A binder for this site must cover exposed hydrophobic side chains while accommodating the charges, mostly positive, that lie among them. The target is a putative pre-16S rRNA nuclease from Planctomycetota, and the site spans strands, loops and neighboring helices. All structures and binding outcomes described here come from a predictive model, not from experiment.

Target sequence: MKRTALPERGRIAGLDYGKTRIGIALSDPGRVLATPWSVYQRRGPSQDAAYFQKLVQQEEIVLFVLGLPVHCDGTESEVSLEVREFGKWLESVTRVPVVYMDERFSTQTAETWLRTANLSRKERQKRVDKLAAQIILSSYLAILKRGDAPPSWTPSPLDDSSSSEE

Starting minibinder, 80 residues: MTPAEEMRARNNVFMKRVANRLDEPEFRIGLGIMLQQLKDEIDLGLEGGTPTDKQRKEIQEAADNIGFFIYHFREKVANQ

In silico complex, binder last:
Amino acid sequence: MKRTALPERGRIAGLDYGKTRIGIALSDPGRVLATPWSVYQRRGPSQDAAYFQKLVQQEEIVLFVLGLPVHCDGTESEVSLEVREFGKWLESVTRVPVVYMDERFSTQTAETWLRTANLSRKERQKRVDKLAAQIILSSYLAILKRGDAPPSWTPSPLDDSSSSEE
Amino acid sequence: MTPAEEMRARNNVFMKRVANRLDEPEFRIGLGIMLQQLKDEIDLGLEGGTPTDKQRKEIQEAADNIGFFIYHFREKVANQ
């Protein structure tokens, strides 16, 4: 069991961090499925804080799941450290806890799905952030349903035992 | 209204908000990802032998969410 239980009500949001844009996914109120939601264009600390505070209030968010772009060998990148600083800031301005998920496969998976839709490369680039956020969140919800400890940082659940011949 | 009925109603309101965005291609792709989530949950429950009551409820809620989503899509197409 996680040391801090989530409230009975409220949604979980998945975030695909970027320097200029943040992809956002929301769970349903029952926390069973992840849906794409929006892409937020960053504007600066004051406007960003107001945006996420409003999002939390309007959508009843009780947890943020932030994707960590780790290297293929599992070591943290320069960008993953930036993501952790963003997560600390987000928690401070919203008072909503932040957890981290390995994002190595979320963008690749989102691109794979987008290629099924007969969209140009530019059209996919505009949309990939929402879907990557959806994939990050869906991975977290799968872990939550299985009762595993929430990661502060872990490999993707899909990275687990089956593909490594364990 | 029971807590389960209240949760179903809140899920329906939210899923309708999502379904209203099906003209955006990424939301149609997002339906595919939600279907994969449902399939993964079913596969997991069956690999464990008998799903727990919690697993059954979550599978049913996911199926109901997706069904509500599809229902609104079919109505939108029929009314064009």

The binder's first helix lies against the target's strands and the loop containing P29. Its second helix runs along the target's helical surface, from W113 and L131 to K145 and R146, while its third meets target D28, V32 and L33. Each variant is ranked against the working design, the best one so far, and its substitutions are carried forward only if it ranks higher.

L44W, in the second helix, is predicted to be damaging. Leucine and tryptophan both rest against target R146, so the larger ring finds no new partner. Binder Q37 also moves its hydrogen bond from the backbone of target A34 to that of V32, which may reflect a less favorable seating of the helix.

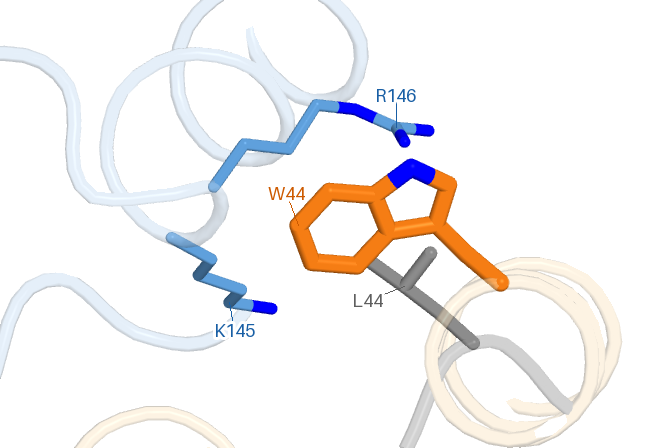
L44W beside target K145 and R146, with the old side chain in gray, the new one in orange and target residues in blue. Dashes in these pictures mark polar contacts in a single prediction; some don't hold up in repeat predictions, and the text doesn't count them.

Q37E+E61M is also predicted to be damaging. Binder Q37 touches target L33 and S138 and hydrogen bonds to the A34 backbone, whereas glutamate only grazes S138. In the third helix, M61 keeps the contact with target V32. Losing glutamine's hydrogen bond donor is a plausible cause, although the pair does not isolate it.

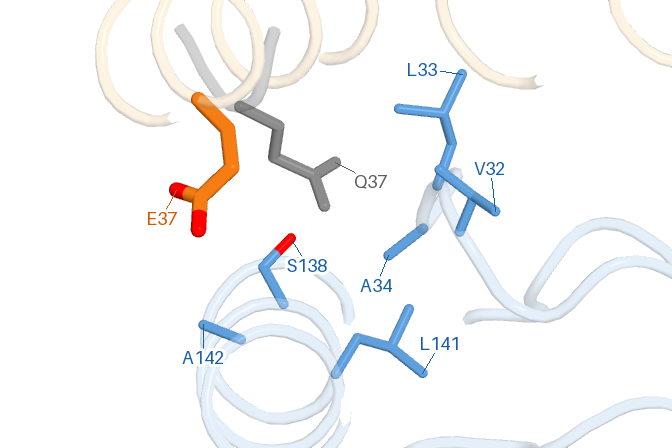
Q37E among target L33, A34 and S138.

In the first helix, M7V+R17D is predicted to be severely damaging. Binder M7 covers target P29 and G30, and R17 lies on target W37 while pairing with E59. The variant cannot be placed reliably. Both replacements are shorter, and aspartate could repel E59, so either may contribute.

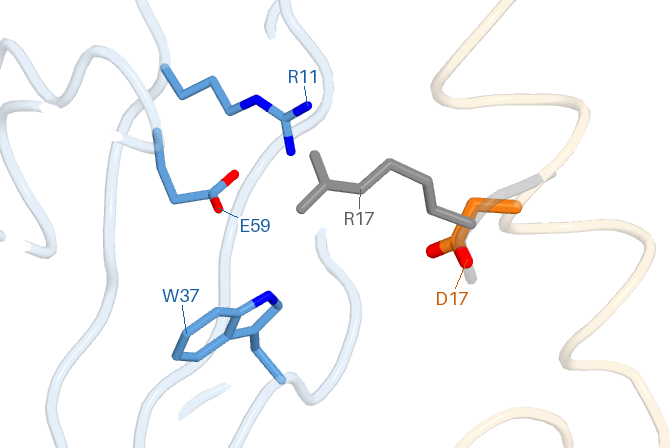
R17D near target R11, W37 and E59.

I29V+L44M is predicted to be advantageous and becomes the working design. In the second helix, valine keeps isoleucine's hydrophobic contacts with target W113, L114 and L131 but gives up A117. Methionine meets target R146 as leucine does. The smaller valine may fit more comfortably, but the contacts do not clearly explain the gain.

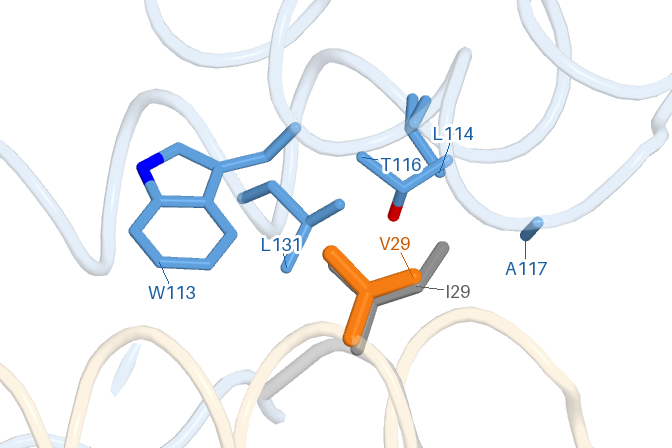
I29V against target W113, L114, A117 and L131.

The prediction for Q37Y+K54E is that it is severely damaging. Tyrosine hydrogen bonds to target S139 in place of the A34 backbone and leaves L33. In the third helix, K54 bonds to the backbone of target K145, whereas E54 has no lasting partner. Binder E41 also loses its salt bridge to K145, so the damage may have several sources.

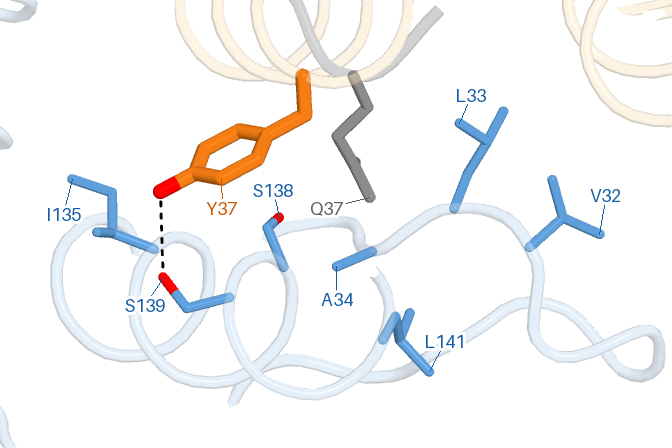
Q37Y with target L33, A34, S138 and S139.

F14W+R21L, both in the first helix, is predicted to be highly damaging. Binder F14 nestles among target R11, L26, S27, D28, P29, T35 and W37, and R21 hydrogen bonds to the W37 backbone. No dependable arrangement emerges for the variant. Tryptophan may be too bulky for this space, and leucine's side chain cannot supply the hydrogen bond.

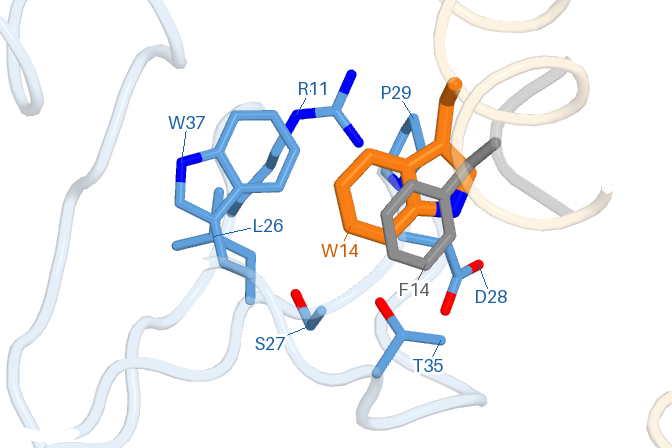
F14W surrounded by target R11, P29, T35 and W37.

The double alanine design R10A+G32A is predicted to be damaging. In the first helix, A10 still touches target P29 and avoids the like charge of R9, but forfeits arginine's salt bridge to E60. In the second, A32 makes fuller contact with target W113 than glycine does. That gain seems insufficient, especially as binder Q37 also loses its bond to target A34.

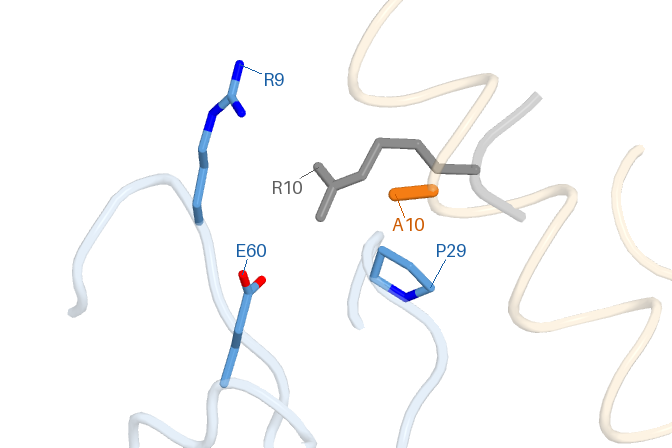
R10A near target R9, P29 and E60.

N11M+V29E is predicted to be severely damaging. Binder N11, in the first helix, hydrogen bonds to the backbone of target G30, and V29 occupies the hydrophobic patch around target W113. The variant's placement is uncertain. Methionine cannot reproduce that bond, and burying a carboxylate among nonpolar groups would probably be costly.

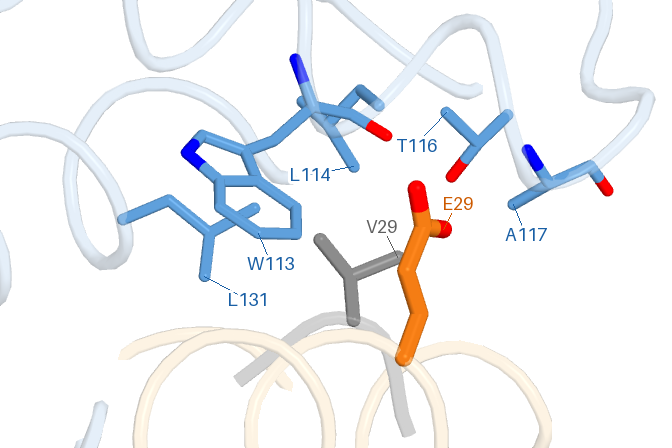
V29E, overlaid on the earlier design's pose, with target W113, L114 and L131.

The single substitution E41S is predicted to be advantageous and joins the working design. This second-helix position exchanges a salt bridge with target K145 for a hydrogen bond to the same residue. Exposed ion pairs often yield little net benefit, and serine may engage the lysine at a lower cost in desolvation and side-chain freedom.

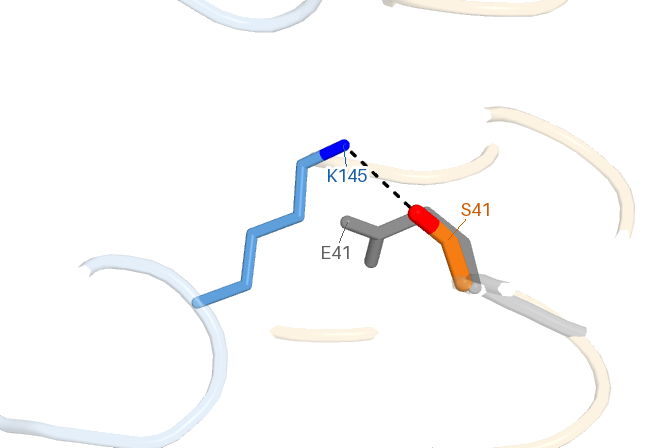
E41S beside target K145.

With F14R+R17P, the change is predicted to be highly damaging. It removes the aromatic ring lying between target P29 and W37, along with the salt bridge to target E59, and leaves no reliable model of the complex. Arginine at position 14 would bring positive charge near target R11, while proline could distort the first helix.

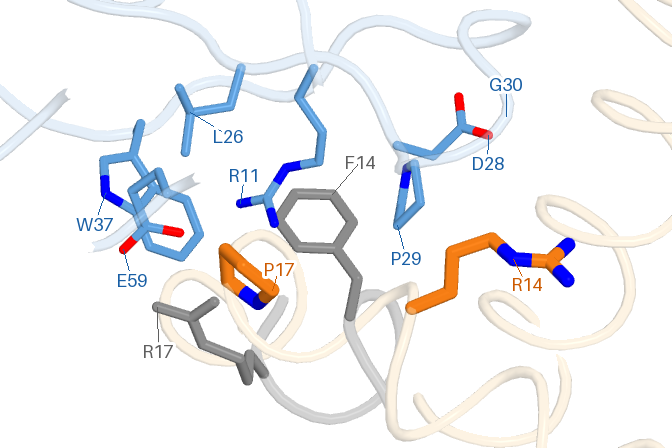
F14R+R17P, overlaid on the earlier design's pose, with target R11, P29, W37 and E59.

Q36I+M44L, in the second helix, is predicted to be damaging. Isoleucine touches target W113 just as glutamine does, and leucine adds target K145 to the existing R146 contact. Binder E47 even gains a salt bridge to R146. These contacts do not account for the poorer result.

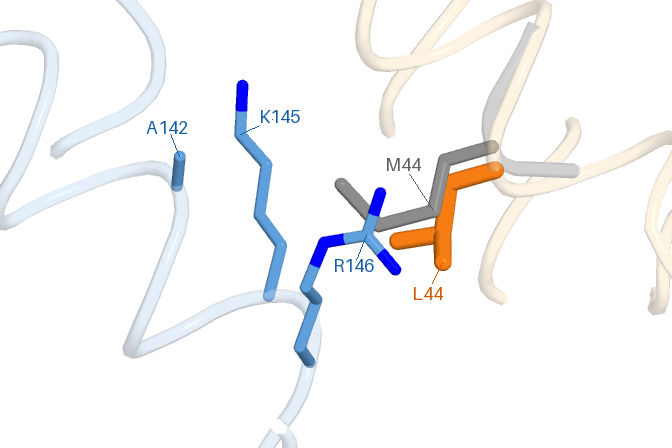
M44L alongside target A142, K145 and R146.

R10Q+F14L is predicted to be severely damaging. Glutamine cannot keep the salt bridge from binder R10 to target E60, and leucine lacks the broad, flat face that F14 presents to the target's strands and loop. With no trustworthy placement of the variant, poor filling of that space remains an inference.

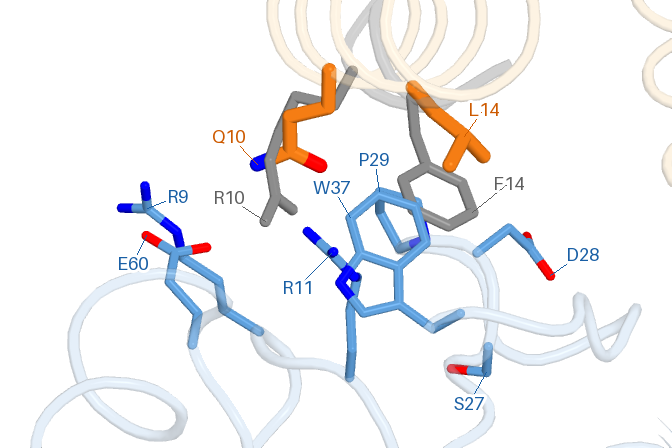
R10Q+F14L, overlaid on the earlier design's pose, with target R9, P29, W37 and E60.

On its own, E58L in the third helix is predicted to be highly damaging. Both side chains touch target K145, but leucine offers no complementary charge. Farther away, binder F14 loses contact with target L26 and W37, and binder E24 loses its salt bridge to target K130. The glutamate may therefore help orient the whole binder.

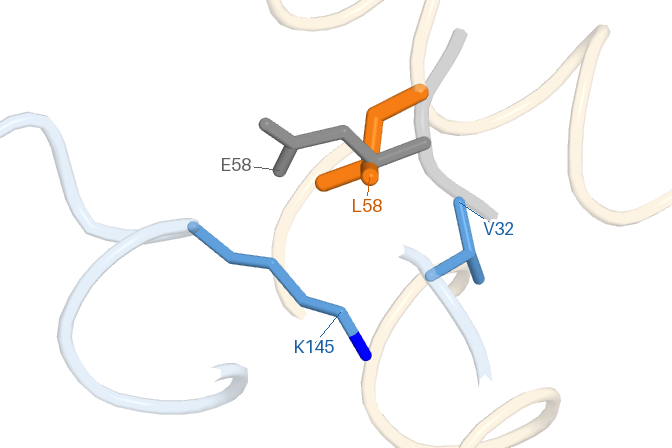
E58L near target V32 and K145.

R28E+M44L is predicted to be advantageous, and both substitutions are carried forward. Position 28, in the second helix, has no persistent target contact in either form, while leucine again reaches target K145 as well as R146. Binder M15 gains contact with target T35, and V18 and R21 with target W37, although binder N11 loses its bond to G30. Because M44L also appears in a poorer design, its partner substitution seems to matter. R28E may suit the target's positive charges at a distance, but it is not tested alone.

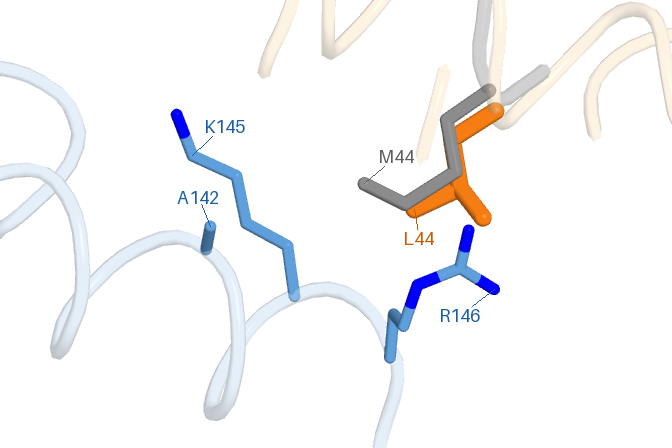
M44L with target A142, K145 and R146.

L44V+N65I is predicted to be severely damaging. Binder L44 lies against target K145 and R146, and N65, in the third helix, hydrogen bonds to target D28. The variant finds no convincing position on the target. Valine has less reach and is less suited to helices, while isoleucine could leave D28 without a polar partner.

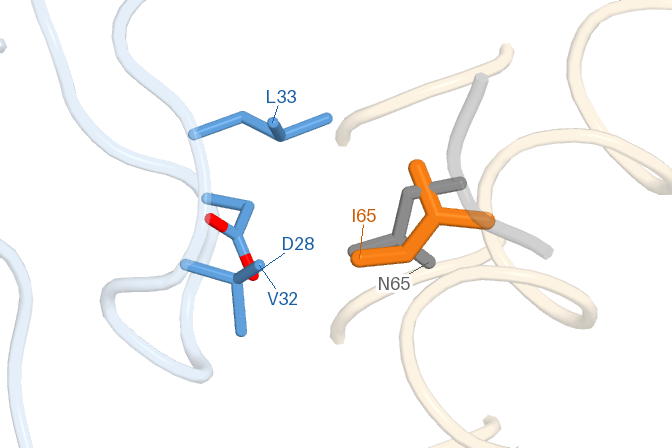
N65I near target D28, V32 and L33.

The best design overall carries R28E+I29V+E41S, with position 44 back at leucine. It is predicted to be strongly advantageous relative to the start, and its interface is modelled with confidence.

Final sequence: MTPAEEMRARNNVFMKRVANRLDEPEFEVGLGIMLQQLKDSIDLGLEGGTPTDKQRKEIQEAADNIGFFIYHFREKVANQ

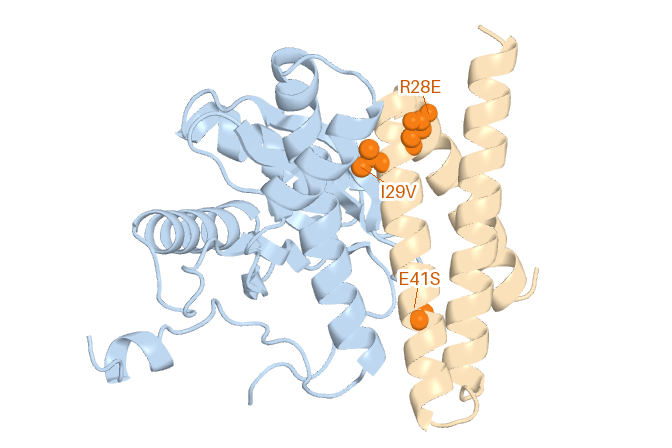
The whole final complex, with the target in pale blue, the binder in pale orange and side chains that differ from the start as orange spheres.

The predictions favor a binder with two hydrophobic anchors: phenylalanine at position 14 between target P29, T35 and W37, and a compact aliphatic residue at 29 against target W113, L114 and L131. Around these they favor specific polar partners, with binder Q37 and R21 bonding to the target backbone, R17 pairing with target E59, and N65 bonding to target D28. Near target K145 and R146, the preferred binder residues are serine at 41 and leucine or methionine at 44. Glutamate is favored at 58 and possibly at 28, and arginine is retained at 10.

The predictions disfavor tryptophan at 44 and leucine at 58. Less certainly, because the evidence comes from paired substitutions, they also argue against replacing F14, putting charge at 29, placing proline in the first helix, or removing the binder's polar groups that pair with target A34 and D28.